# Nanobody substitutions at a helix and strand site on small nuclear ribonucleoprotein E

This site poses a mixed chemical problem: aromatic and aliphatic side chains lie close to acidic ones, so a binder has to cover nonpolar surface while accommodating nearby charge. The target was small nuclear ribonucleoprotein E from Platyhelminthes, and the binder was a 126-residue nanobody. All complexes described here were modeled, and the binding outcomes are predictions drawn from those models.

Target sequence: MIRRAFSHITRIDFHSVYRVYQSKARVQIWLYEQTNLRIEGIIIGFDEYMNLVLGDACERHMKSGAKRPLGRILLKGETITLVQAC

Starting nanobody: EVQLVESGGGLVQPGGSLRLSCAASGRGFRIIYMAWYRQAPGKGRELVAGIRRSGITEYADSVKGRFTISRDNAKNTLYLQMNSLRPEDTAVYYCAAIATRSGGSPLSRFLAGFYWGQGTLVTVSS

Co-folded model of the target and the binder:
Amino acid sequence: MIRRAFSHITRIDFHSVYRVYQSKARVQIWLYEQTNLRIEGIIIGFDEYMNLVLGDACERHMKSGAKRPLGRILLKGETITLVQAC
Amino acid sequence: EVQLVESGGGLVQPGGSLRLSCAASGRGFRIIYMAWYRQAPGKGRELVAGIRRSGITEYADSVKGRFTISRDNAKNTLYLQMNSLRPEDTAVYYCAAIATRSGGSPLSRFLAGFYWGQGTLVTVSS
């Protein structure tokens, strides 16, 4: 069983993620191979693989703008394409 | 707490080379990212190069091809090999680390802190 590398997150600046984490700014997270749905939340923790612990998280449907609350989640770094401050 | 001690700064002629070192210490911490920043006189502090615990590196455009960041995980030591130095590379170079705590709750490994060294001066001039 091959552990997926975090290749799609190598474009994410680690220092920029730390700055957003430190500021507690709400972020919108773009998902690998998913254009209709994004995750929003506050980064309350992260690791060297860009796995993120998000507080006050939600799903955002991009076409309708609908929001589905998720609470606190762990988002796997391998699923993340981009982290954008709101 | 994580402590960072830089060394290797000095005076060098243009075209020369220097190797900076940063020894990291601290019990009960996992260092997940280390980086070199620099601050030229009258300028803000800027990222020069960074390396994740995984080995993934990043470089400022101004130093790509000239500088190499590396890490010896066994010694918990960060290096910056600086080649083809230019006068505009003159700055105080700072080691920085992002670390989380080892052990404790499942979340403790995600609770990151940022730590700075005291800096080492690099002067590139004739």

Numbering runs sequentially along each chain, with no antibody scheme. Initially, the binder's CDR1 and CDR2 gathered around target F14, while CDR3 spanned helical Y18 and Y21 and the strand surface around F46. Each trial was compared with the baseline, the best design up to that point.

## CDR3 between helix and strands

Trial 1 made the CDR3 substitution A112V, and predicted binding was essentially unchanged. Valine kept alanine's backbone hydrogen bond to target Y21 and its packing against Y21 and F46. It also reached Y18, but the added contact brought no evident benefit, and alanine stayed.

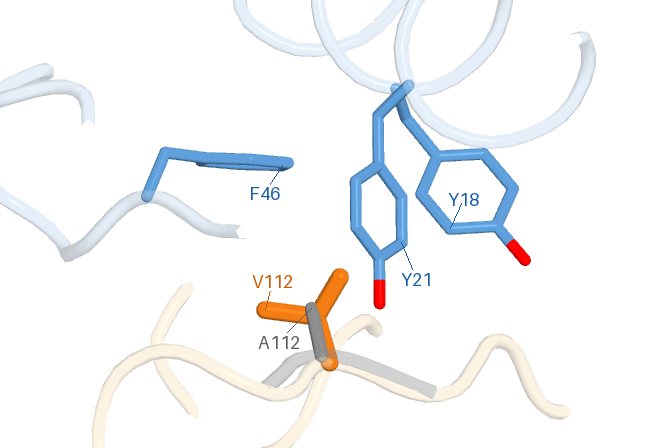
A112V beside target Y18, Y21 and F46, with the old side chain gray, the new one orange and target residues blue. In every panel, a dashed line is a polar contact in that particular model; the text counts only contacts that most of the models share.

In trial 2, F110L ranked lower. This CDR3 phenylalanine had rested against target G45, F46, D47, V53 and L74, with a hydrogen bond between its backbone and that of F46. The leucine variant could not be placed reliably, so its contacts were unknown.

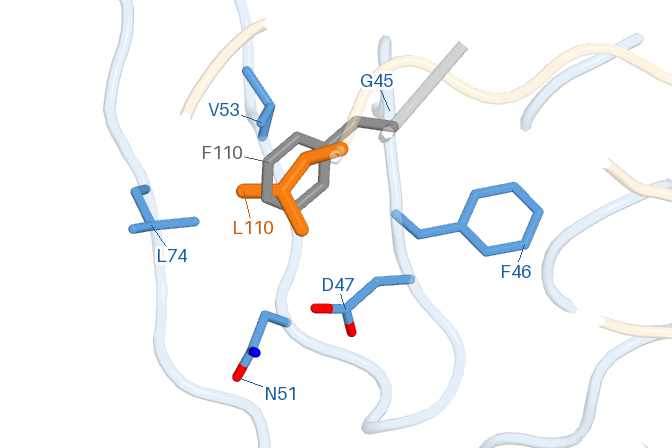
F110L among target G45, F46, D47, V53 and L74.

With A112P in trial 3, predicted binding was far stronger. Proline made the same contacts with target Y21 and F46 as alanine. Elsewhere, binder R109 gained packing against target D47, while binder I32 lost its packing on D47 and R53 its packing on target E48. Proline restricts backbone rotation and may have held CDR3 in a suitable shape. This variant became the baseline.

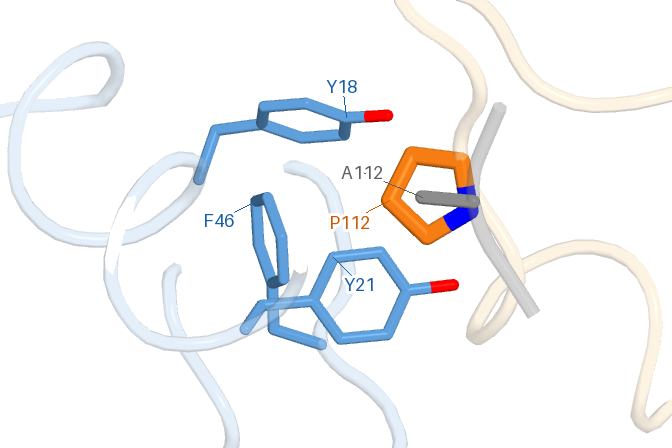
A112P beside target Y18, Y21 and F46.

## The strand surface and neighboring contacts

Trial 4 combined I32R with F110M and was predicted to bind far worse. Binder I32, in CDR1, had touched target F14 and E48. No dependable pose emerged, and the effect of adding charge there could not be separated from that of removing the ring at 110.

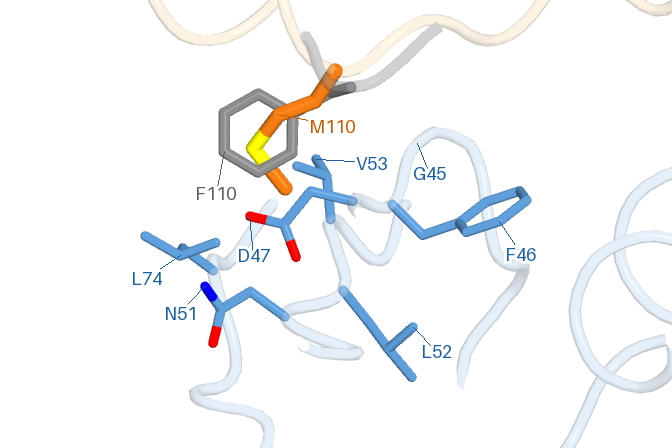
F110M among target G45, F46, D47, V53 and L74.

Predicted affinity decreased sharply with R52T and F110H in trial 5. In CDR2, threonine still touched target F14 but lacked arginine's hydrogen bond to the I12 backbone. Histidine kept the backbone bond to target F46 and hydrogen-bonded to D47, yet stopped packing on G45 and F46. Binder R109 lost both its packing and its salt bridge with D47. New contacts from binder I32, I98 and L107 apparently did not compensate.

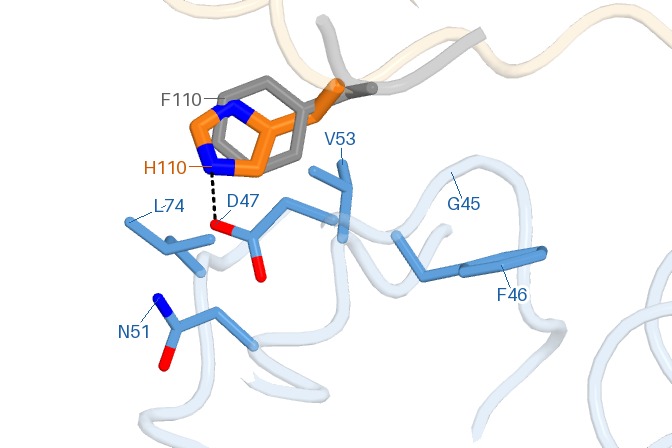
F110H near target G45, F46, D47, V53 and L74.

Trial 6 paired F110H with F114L, and predicted binding was weaker. Leucine preserved the CDR3 packing against target Y18 and added a backbone hydrogen bond to it. Histidine lost target L74 and again bonded to D47, while binder R109 again let go of that aspartate. Histidine may have suited the largely nonpolar patch poorly, although neither trial isolated it.

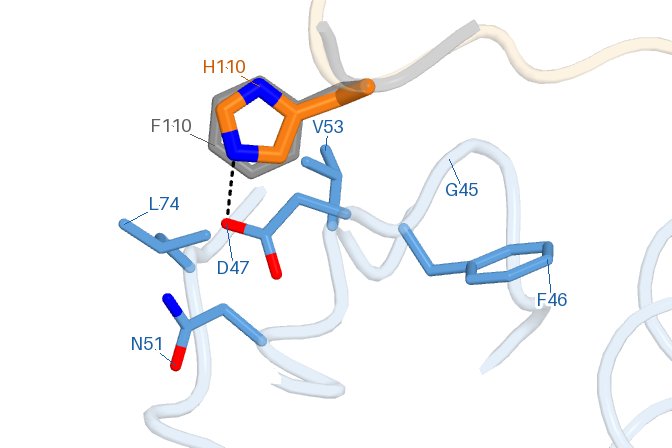
F110H with target F46, D47, N51 and V53.

Trial 7 repeated F110L, now alongside P112, and ranked far lower. Leucine retained the backbone bond and touched target F46, D47 and V53, but no longer G45 or L74. Binder R109 also lost its hold on D47. This single substitution suggested that the broad phenyl ring both covered the patch and helped position the neighboring arginine.

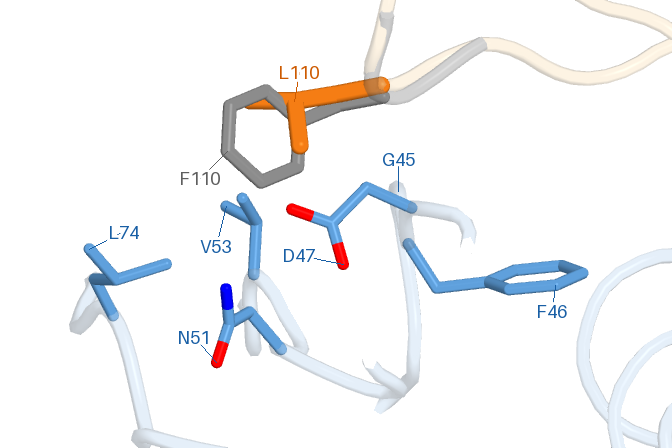
F110L against target G45, F46, D47, V53 and L74.

The I32M and F110I variant of trial 8 was predicted to bind worse. Methionine added target F46 and D47 to the existing F14 and E48 contacts. Isoleucine at 110 kept the backbone bond but packed only against G45 and V53, and binder R109 again parted from D47. Hydrophobicity alone seemed insufficient at 110.

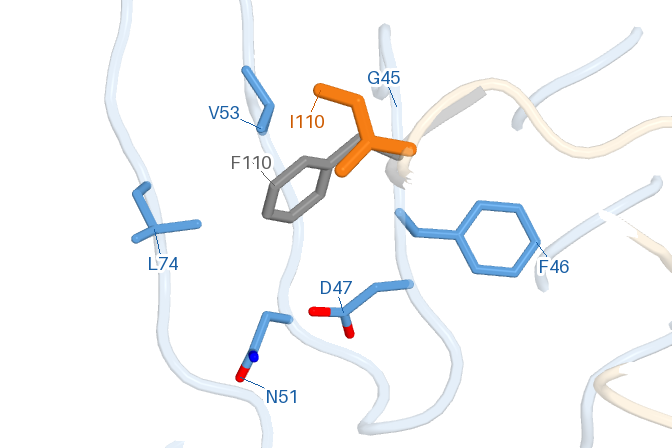
F110I among target G45, F46, D47, V53 and L74.

## Around the aromatics F14, Y18 and F46

Trial 9, G113S, ranked about level with the baseline and was not kept. Glycine and serine at this CDR3 position both only grazed target Y18, leaving the new hydroxyl little apparent role.

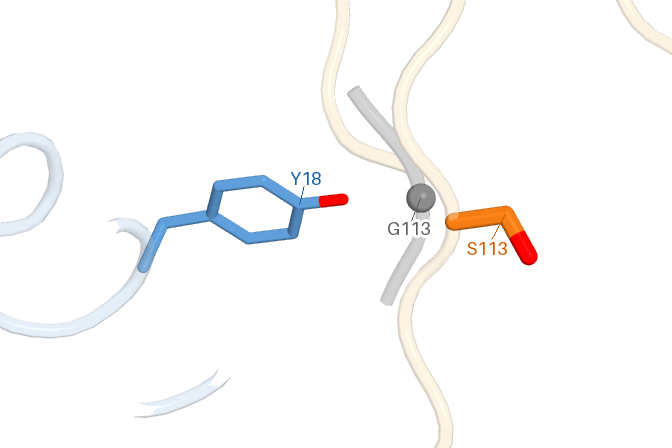
G113S near target Y18.

Predicted affinity decreased with I32L in trial 10. Leucine met target F14 and E48 just as isoleucine had, although binder R109 lost its packing against D47. The local contacts did not explain the result; the different branching may have shifted the fit nearby.

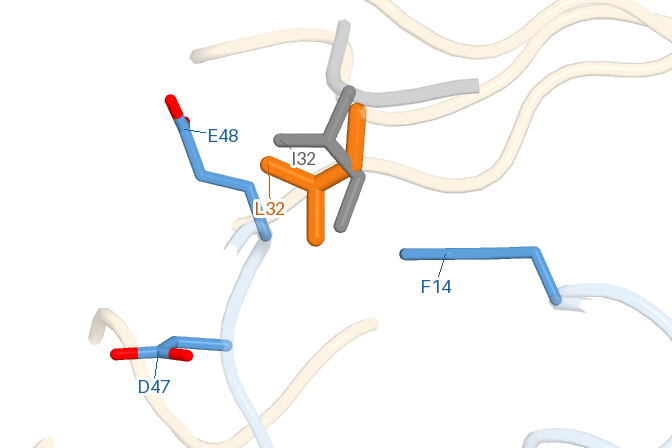
I32L beside target F14, D47 and E48.

Trial 11 introduced I32V and P112W, and predicted binding was much weaker. The complex was too uncertain to interpret. Valine shortened the side chain that had met target F14 and E48, while tryptophan replaced a compact ring beside Y21 and F46. Either could have contributed.

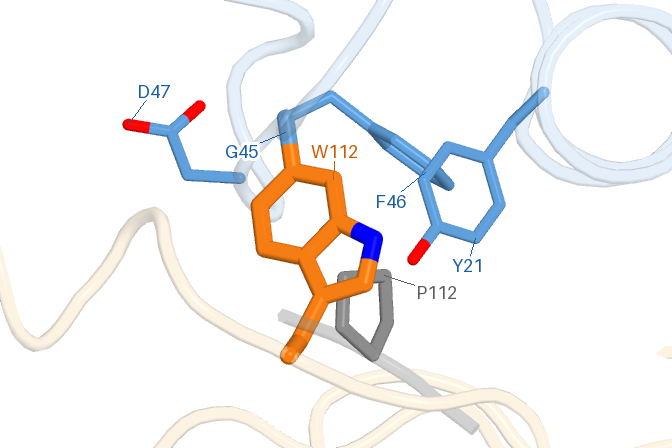
P112W near target Y21, G45, F46 and D47.

R52E with P112F ranked far lower in trial 12, also without a trustworthy pose. Glutamate's side chain could not donate arginine's hydrogen bond to the target I12 backbone, and phenylalanine exchanged proline's constraint for bulk. Both were plausible costs.

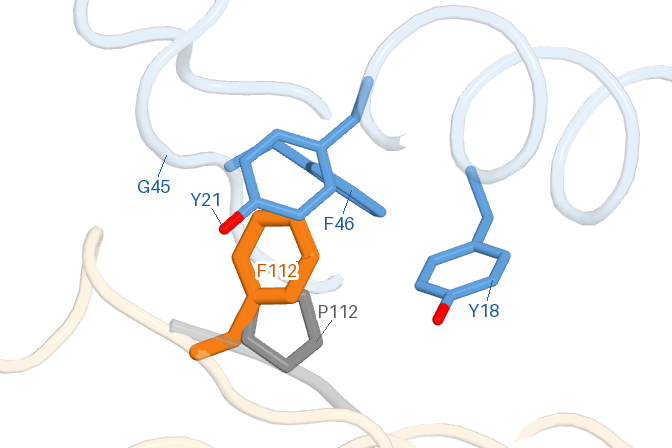
P112F near target Y18, Y21, G45 and F46.

In trial 13, F110P greatly decreased predicted affinity. The variant's placement was unresolved, but proline lacks both the aromatic ring and a backbone NH, so it may have disrupted the packing and the backbone pairing at target F46.

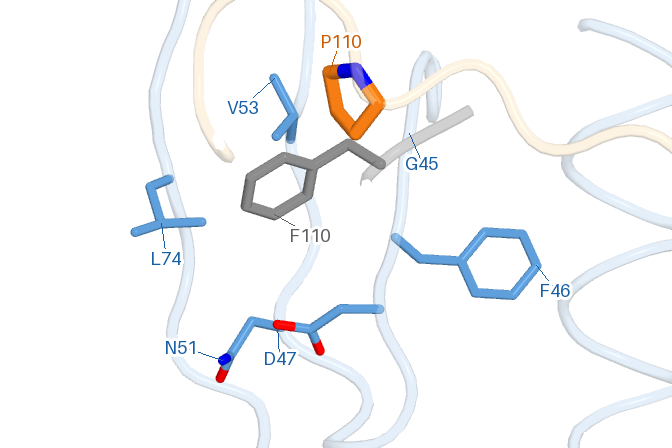
F110P among target G45, F46, D47, V53 and L74.

## Near the acidic residues D13, D47 and E48

Trial 14 combined E58K with G113N and was predicted to bind better. Binder E58, in CDR2, had placed negative charge near target D13, whereas lysine only brushed R11 and D13. Asparagine, like glycine, scarcely met Y18. Binder R52 gained packing on target T10, as did binder F114 on H15. Relief of charge repulsion was a plausible cause, though neither substitution was tested alone. Both entered the baseline.

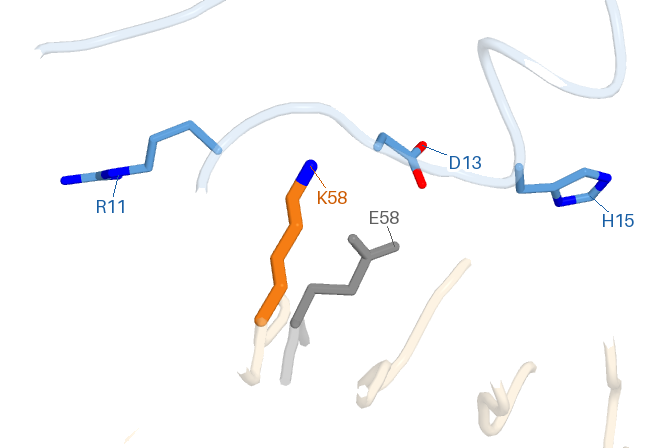
E58K near target R11, D13 and H15.

Predicted binding weakened with R109Y in trial 15. The CDR3 arginine had packed against target D47 and formed a salt bridge with it, while tyrosine made only glancing contact with F46 and D47. A neutral ring apparently could not replace the charge pair.

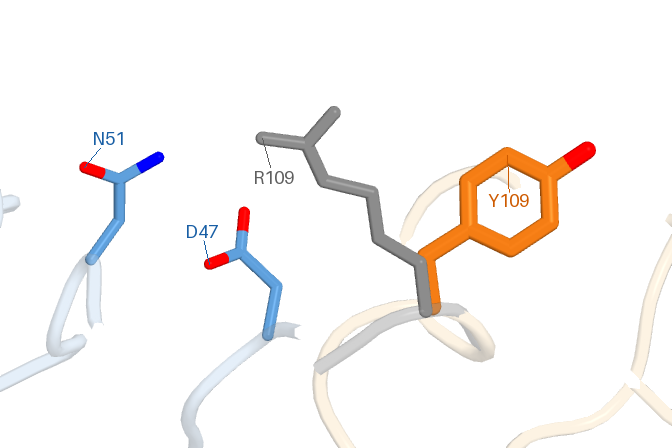
R109Y beside target D47 and N51.

Trial 16, R30N with R109M, ranked lower. Binder R30, in CDR1, had formed a salt bridge with target E48, but asparagine found no lasting partner. Methionine merely skimmed F46 and D47. The loss of both salt bridges suggested that these acids favored positive partners, though each one's share was unknown.

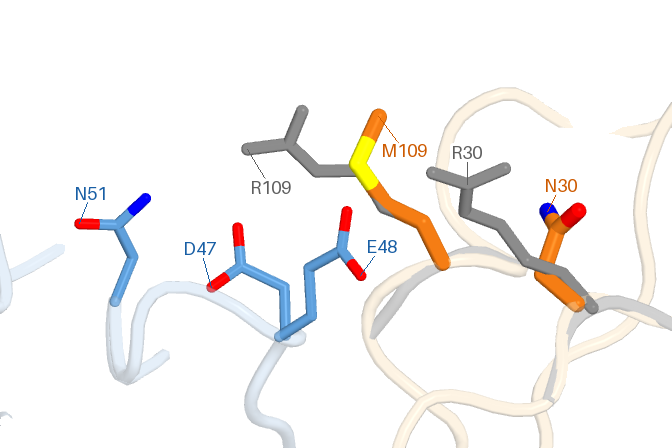
R109M and R30N near target D47, E48 and N51.

## CDR3 and CDR2 across the site

For F110N with P112L in trial 17, predicted affinity decreased steeply. Modeling gave no reliable arrangement. A small polar amide had replaced the ring covering the target strands, and leucine had removed the constraint beside Y21, so the cause could have lain at either position.

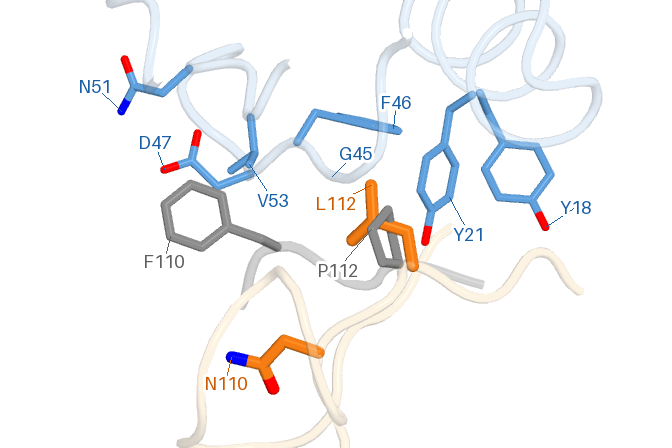
F110N and P112L, laid onto the earlier design's pose, near target Y18, Y21, F46, D47 and V53.

Trial 18 joined R53N in CDR2 to N113W, and the variant was predicted to bind worse. Before and after, position 53 had only marginal contact with target E48, as did 113 with Y18. Binder P112, however, lost its backbone hydrogen bond to Y21. The adjacent tryptophan may have displaced the loop, but an effect of R53N could not be excluded.

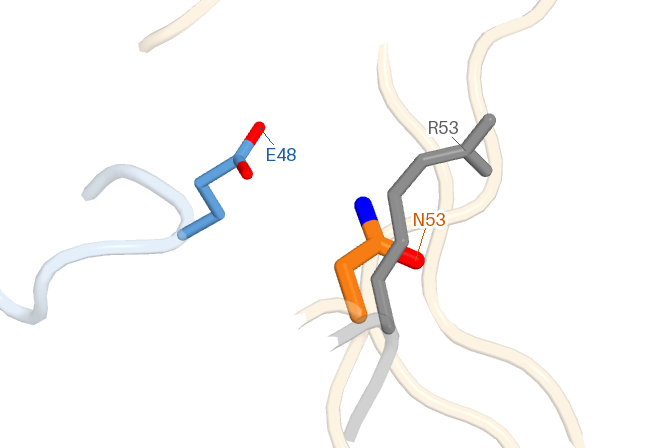
R53N near target E48.

## The interface as a whole

The best design came from trial 14 and carried E58K, A112P and G113N. It ranked far higher than the start, and its interface was predicted with moderate confidence.

Final nanobody: EVQLVESGGGLVQPGGSLRLSCAASGRGFRIIYMAWYRQAPGKGRELVAGIRRSGITKYADSVKGRFTISRDNAKNTLYLQMNSLRPEDTAVYYCAAIATRSGGSPLSRFLPNFYWGQGTLVTVSS

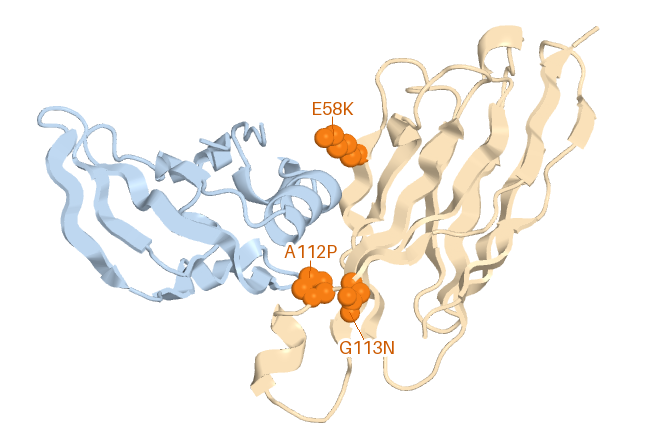
The whole final complex, with the target pale blue, the binder pale orange and side chains that differ from the start as orange spheres.

The predictions favored a CDR3 with phenylalanine at 110 to cover the target strands, proline at 112 against Y21 and F46, and arginine at 109 to pair with D47. In the favored model, binder I32, Y33 and I98 packed on target F14, while binder Y37, F114 and W116 supplied aromatic contacts around H15. Binder R52 bonded to the target backbone and R30 paired with target E48, although neither arginine was changed alone.

Every variant replacing F110, R109 or I32 ranked lower. Bulky residues at 112 or 113 and an acid at 58, near target D13, also looked worth avoiding, with the caution that this evidence came from paired substitutions.